Biochemist: The target is a predicted DNA-binding protein of the MmcQ/YjbR family, from Eubacteriales.

Target sequence: MNRSELEKFISDNYVCTSDFPWMQYPNFRVFRHPNNKKWFAVIMDIPKNKIGLPSDDIISVVNLKSDPIMVGSLLRENGFYPAYHMTKSSWISVVLEGSADDEKIKMLLDISFEATAVK

Starting binder: GPKTYLDYLKELVDDMRADAIAQGDPEALARVEVLGAALIAYFVELGDKPKQPSNPAQYLPVPPEDDEEEFVALMKAEATDEELEAYYNQ

Predicted structure:
């Protein structure tokens, strides 16, 4: 699943808004709950070296919120990296079109969405 | 056949349990059992239901403190990656 497919999936299946909060990073997109404005997904195109990989190739990543124990286990898997620009203890970066399966990304998206849905 | 959401969740919970046991951390293990049971029950109840905001707090832990507004402010002030990482690791 590429970035455009994930963006469409989120827009089609979740009650959310989105915006581009950083003028100097115009492709960084934040998906928010409409009622509390909390982030549940941040999609970015970044060079691989920003997540510690030995390349300047541009990749798409999504940041998702998760329990710190869950983050610790995910970091042992290919395709999961310490969160770029977010709290590394409760967020994780997932490489799109990488080793992480689409159904696993959707599962983690649901976890992030529910974890940020404060009532 | 292909793995479902629930299959991936159960695998992740098994991995978290194995990690807690390997670290010899009984508090982490206890937390894994509570969190894993809550998440599995939540996704079993959802099944094939639409992914709409419903009542997440019943099955999931209380969301951690979220400081995204401070992070956005640092990004708008053009903080470097190193400055942002130092801020987050306080």
């Amino acid at each position: 699943m590429n970035r455009s497919e994930l963006e469409k999936f989120i827009s089609d299946n979740y009650v959310c808004t989105s915006d581009f909060p950083w003028m100097q990073y115009p492709n960084f997109r934040v998906f928010r709950h409409p009622n509390n404005k909390k982030w549940f997904a941040v999609i970015m195109d970044i060079p691989k070296n920003k997540i510690g990989l030995p390349s300047d190739d541009i990749i798409s990543v999504v940041n998702l919120k998760s329990d710190p124990i869950m983050v610790g286990s995910l970091l042992r898997e290919n395709g999961f990296y310490p969160a770029y620009h977010m709290t590394k203890s409760s967020w994780i970066s997932v490489v799109l079109e990488g080793s992480a399966d689409d159904e696993k990304i959707k599962m983690l998206l649901d976890i992030s969405f529910e974890a940020t849905a404060v009532k | 056949g292909p793995k479902t959401y629930l299959d991936y969740l159960k695998e992740l919970v098994d991995d978290m349990r194995a990690d807690a046991i390997a670290q010899g951390d009984p508090e982490a293990l206890a937390r894994v059992e509570v969190l894993g049971a809550a998440l599995i029950a939540y996704f079993v109840e959802l099944g094939d239901k639409p992914k709409q905001p419903s009542n997440p707090a019943q099955y999931l832990p209380v969301p951690p403190e979220d400081d995204e507004e401070e992070f956005v402010a640092l990004m708008k002030a053009e903080a470097t990656d190193e400055e942002l990482e130092a801020y987050y690791n306080q």

Structural biologist: All the structures and changes in binding here come from computation, not measurement.

Biochemist: What does P61N do in the binder?

Structural biologist: It improves predicted binding and becomes the incumbent, the design to beat. The loop proline has no stable target contact, whereas N61 makes a backbone hydrogen bond with target D67. Binder V62 also gains contact with target K65, so removing proline may let the loop settle closer.

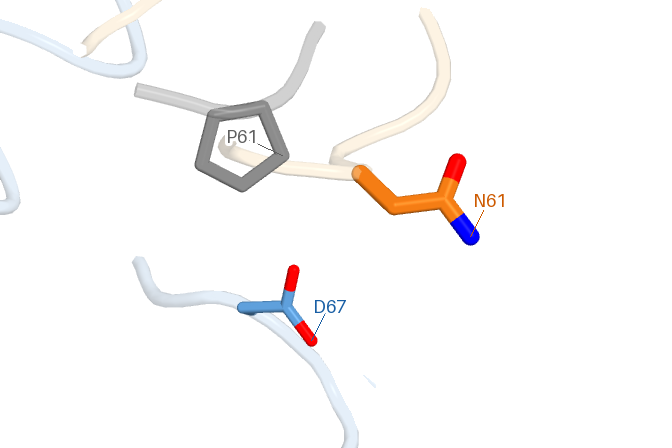
P61N near target D67, with the old side chain gray, the new one orange and the target blue. Each close-up shows one of several predicted models, with close polar atoms joined by dashes; the text follows the consensus of the predictions, so the two can differ.

Biochemist: How about M16F/V32S/Y42K/V62R?

Structural biologist: That candidate ranks far lower. In helix 2, S32 and K42 only graze target I69 and E114, which their predecessors pack against. Loop residue 62 moves from target K65 and S66 to P68, and binder N61 loses its hydrogen bond. No single substitution can be blamed.

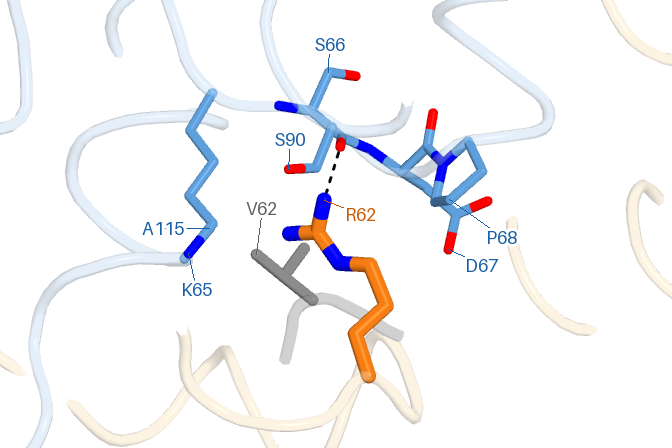
V62R with target K65, S66, D67 and P68.

Biochemist: And Y5K, in helix 1?

Structural biologist: The calculation favors it, and it is carried forward. Lysine keeps the tyrosine's packing against target K106 and M107, adds E103, and replaces a hydrogen bond to D110 with a salt bridge. A positive charge probably suits these acidic neighbors.

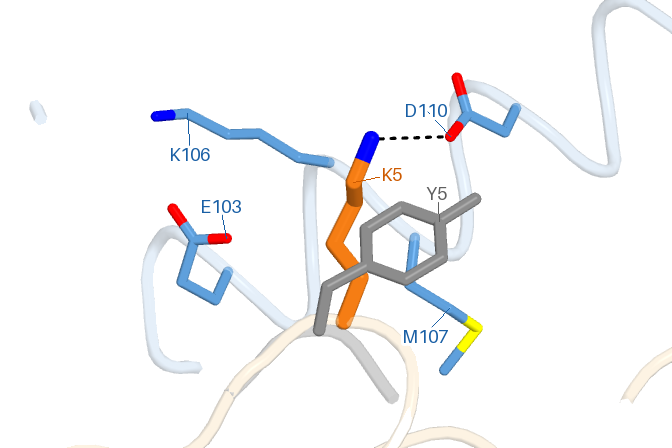
Y5K with target E103, K106, M107 and D110.

Biochemist: What happens with L39F/L46Y/E70S/F71M?

Structural biologist: Predicted binding is essentially unchanged, so the incumbent stays. In helix 4, M71 keeps the phenylalanine's aromatic partners on the target but loses M44, while S70 gives up a hydrogen bond to target T87. In helix 2, F39 still meets target I111, and Y46 finds no lasting partner.

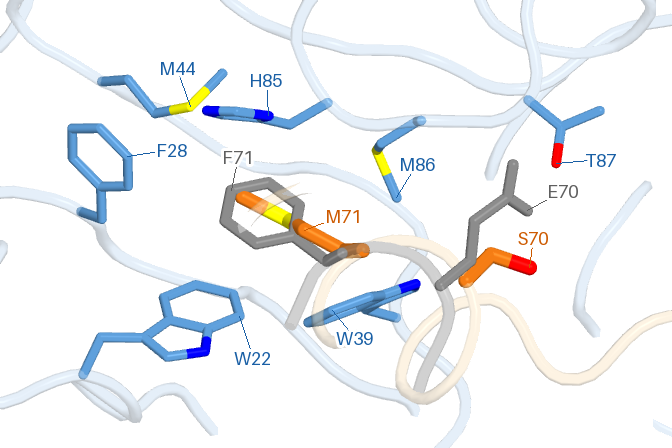
F71M/E70S with target W22, F28, W39, M44, H85 and T87.

Biochemist: Where does K3N/K5E/R31H/M75F land?

Structural biologist: Far below the incumbent. Binder E5 puts a negative charge beside target E103 and D110, plausibly turning attraction into repulsion. But H31 also trades a salt bridge to target D67 for a hydrogen bond, and F75 loses target W22, so the cost may be shared.

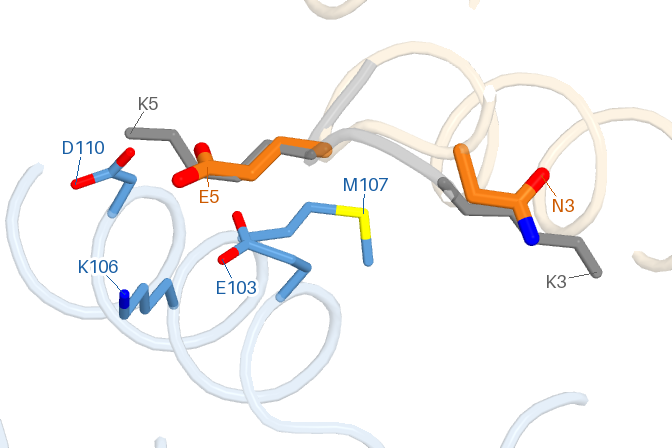
K5E/K3N with target E103, K106, M107 and D110.

Biochemist: What about L9A/P64E/E70V/L74S?

Structural biologist: This set is expected to help, and all four substitutions are kept. In the loop, E64 forms a salt bridge with target K38, where proline has no regular partner. On helix 4, residue 70 switches from target T87 to M86, and S74 adds a hydrogen bond to target H85. Binder A9 still touches target M107. The new polar pairings may contribute, though neither is isolated.

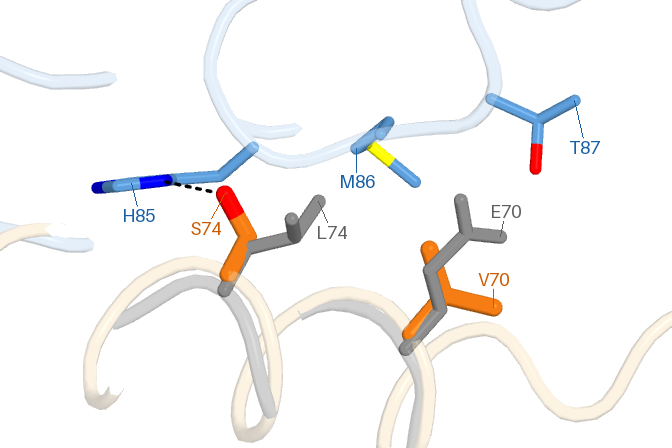
E70V/L74S with target H85, M86 and T87.

Biochemist: What is the effect of K51A?

Structural biologist: It ranks about level and is not adopted. Neither lysine nor alanine at this loop position stays in contact with the target in these models.

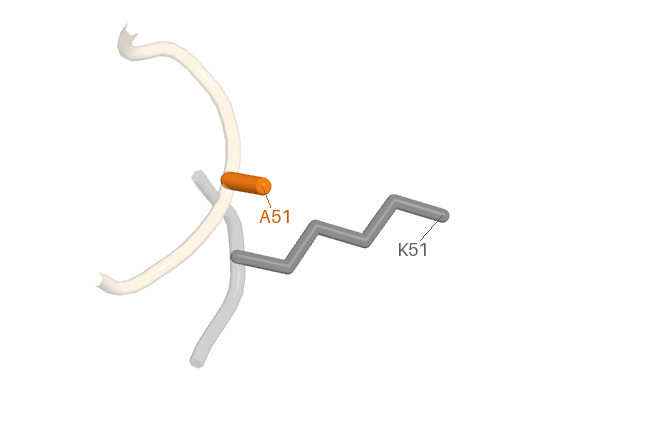
K51A, with no target residue near enough to draw.

Biochemist: And Y8W, in helix 1?

Structural biologist: The calculation has no real preference, so tyrosine stays. Tryptophan likewise hydrogen-bonds to target D101 and lies against D101, E103 and K104. The larger ring apparently adds little.

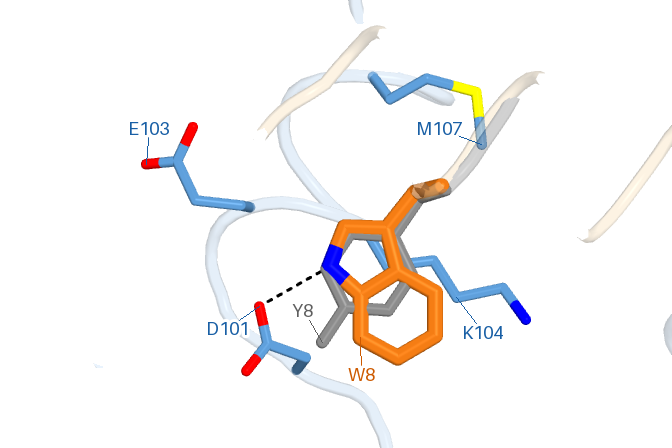
Y8W with target D101, E103, K104 and M107.

Biochemist: How does Y8F/E64D compare?

Structural biologist: Predicted binding is about the same, and the incumbent holds. Binder F8 keeps the packing but lacks the hydroxyl that bonds to target D101, suggesting that this bond is dispensable. The shorter D64 still forms the loop's salt bridge with target K38.

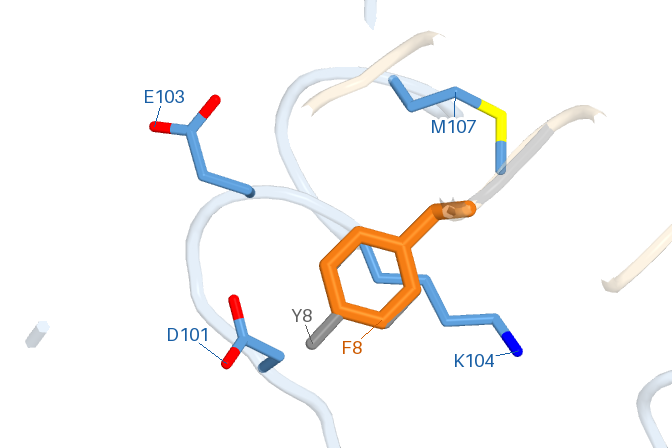
Y8F with target D101, E103, K104 and M107.

Biochemist: What comes of Y8N/D19N/L35Y/E68Y?

Structural biologist: It is strongly disfavored by the calculation. Without a ring, binder N8 retains only target K104, and N19 loses both the salt bridge to target R76 and the hydrogen bond to S73. Binder Y35 loses target D67, while Y68 gains target W22. A loosened helix 1 is a plausible cause, but the four effects cannot be separated.

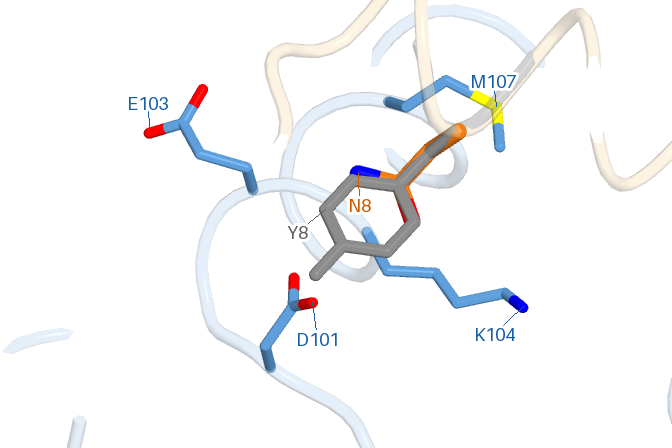
Y8N with target D101, E103, K104 and M107.

Biochemist: What about E82R, in helix 4?

Structural biologist: It is computed to be roughly neutral and is left out. A salt bridge with target K50 gives way to two positive charges close together. That would ordinarily be a penalty, so the contacts don't explain the result.

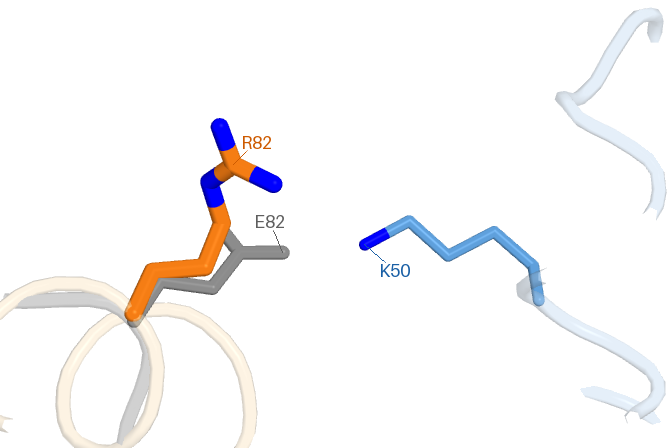
E82R beside target K50.

Biochemist: And K51A/P56L?

Structural biologist: The pair ranks higher and becomes the incumbent. Binder A51 now nestles against target Y14, D110 and F113, with a backbone hydrogen bond to D110. L56, in helix 3, touches target E114 as proline does, and binder S54 gains a hydrogen bond to that glutamate. Since K51A alone changes little, P56L seems to matter, by itself or in combination, perhaps by letting the preceding loop shift.

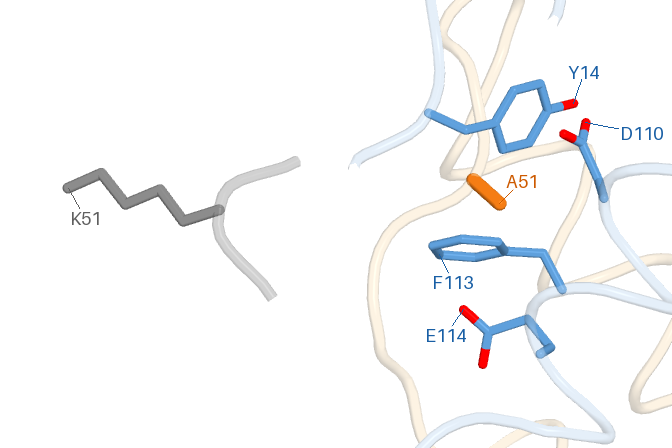
K51A with target Y14, D110, F113 and E114.

Biochemist: How does M75L fare?

Structural biologist: There is no clear change in predicted binding, so methionine remains. Both side chains reach from helix 4 to target W22, Y25 and H85, a patch that seems to accept either hydrophobic shape.

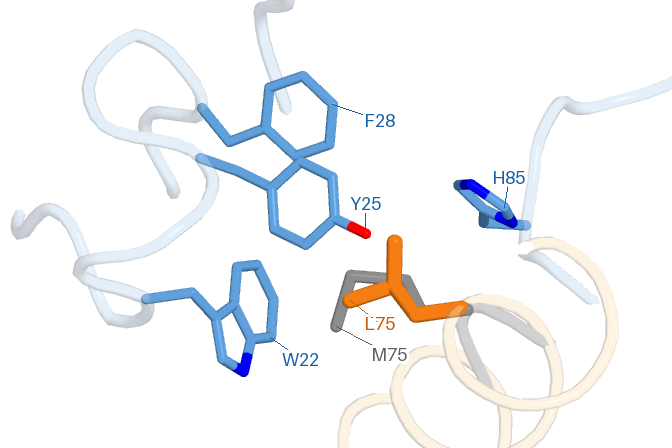
M75L with target W22, Y25, F28 and H85.

Biochemist: What does L12S do in helix 1?

Structural biologist: It ranks alongside the incumbent without replacing it. Leucine rests on target M70 and L74, whereas serine only skims M70, K104 and M107. The contacts don't show why losing that packing costs so little.

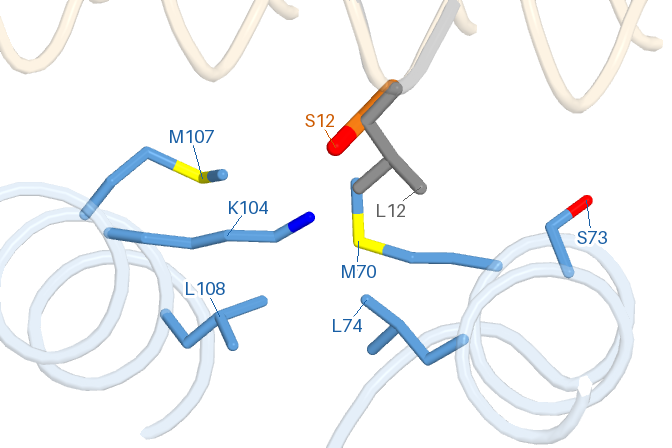
L12S with target M70, L74, K104 and M107.

Biochemist: How about Y42H/P53N/L60H/P63Y?

Structural biologist: These are expected to hurt and are dropped. All four positions keep their contacts, and H60 adds target D67. Elsewhere, binder A51 exchanges target F113 for E114, and binder V62 loses target S66. A polar histidine in the loop may suit target I111 and A115 less than leucine does, but the contacts give no clear cause.

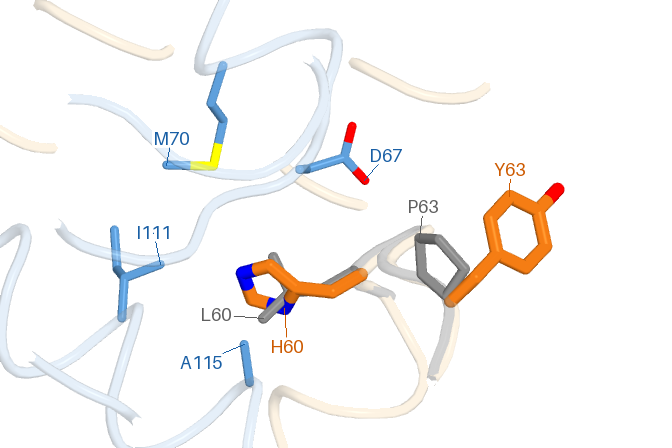
L60H/P63Y with target D67, M70, I111 and A115.

Biochemist: And D15N, in helix 1?

Structural biologist: Predicted binding is effectively unchanged, and aspartate stays. Asparagine removes a negative charge near target E77 but only brushes that residue and S73, which suggests the original repulsion is mild.

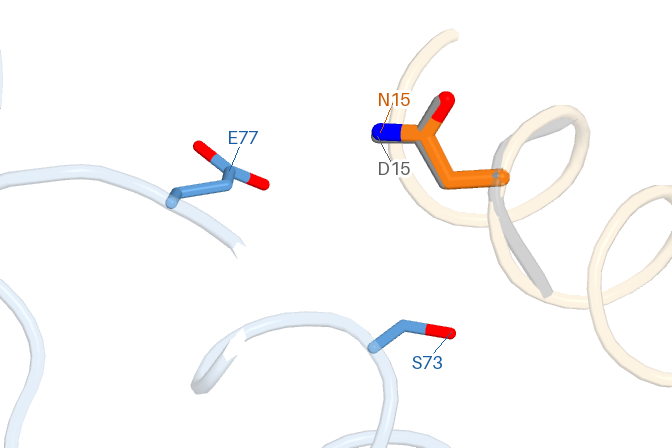
D15N with target S73 and E77.

Biochemist: What happens with D15H/E68S?

Structural biologist: This candidate ranks about the same and is not kept. Like asparagine, H15 removes the charge clash while making only glancing contact with target S73 and E77. On helix 4, S68 touches target W39 as glutamate does, so that contact appears not to need a charge.

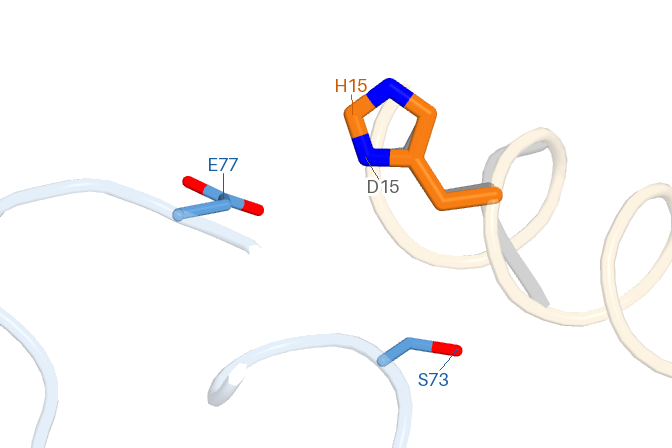
D15H with target S73 and E77.

Biochemist: Which design is best overall?

Structural biologist: The incumbent carrying Y5K/L9A/K51A/P56L/P61N/P64E/E70V/L74S. It ranks far above the start, and its interface is predicted with confidence.

Its sequence is: GPKTKLDYAKELVDDMRADAIAQGDPEALARVEVLGAALIAYFVELGDKPAQPSNLAQYLNVPEEDDEEVFVASMKAEATDEELEAYYNQ

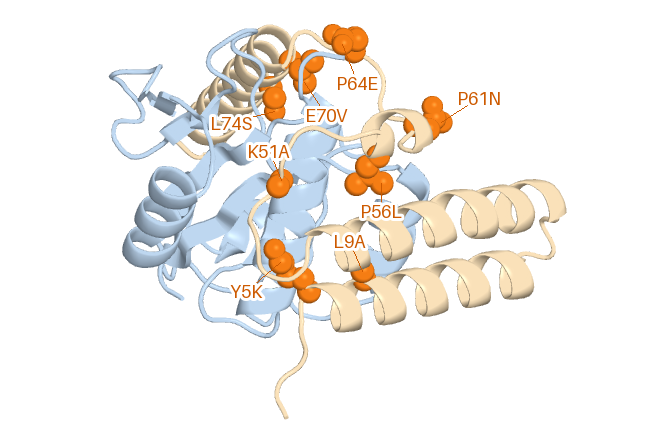
The final complex, with the target pale blue, the binder pale orange and side chains that differ from the start as orange spheres.

Biochemist: So what does this target want from a binder?

Structural biologist: On helix 1, the predictions favor lysine at binder position 5, facing target D110. Tyrosine, phenylalanine or tryptophan serves at 8, and the best design keeps aspartate at 19 against target S73 and R76. It also pairs binder R31 with target D67, and covers target I69, M70, M107 and I111 with the binder's hydrophobic M16, V32, L39, F43 and L60. Support for those choices comes from modelled contacts and, for most, grouped substitutions.

Between helices 2 and 4, the calculation favors asparagine at 61, alanine at 51 together with leucine at 56, and a set that places an acid at 64 near target K38. Each of these gains removes a proline and brings new backbone hydrogen bonds, although a candidate that removes those at 53 and 63 ranks lower. On helix 4, hydrophobic side chains at 71 and 75 meet the aromatic patch around target W22, W39 and H85, with binder V70 and S74 alongside.

The predictions argue against combinations that put an acid at 5, strip the ring from 8 and the charge from 19, or put polar residues at 32 or 60. Binder positions 12, 15 and 82 appear tolerant of the substitutions tried, so a visible contact or charge clash does not always matter to predicted binding.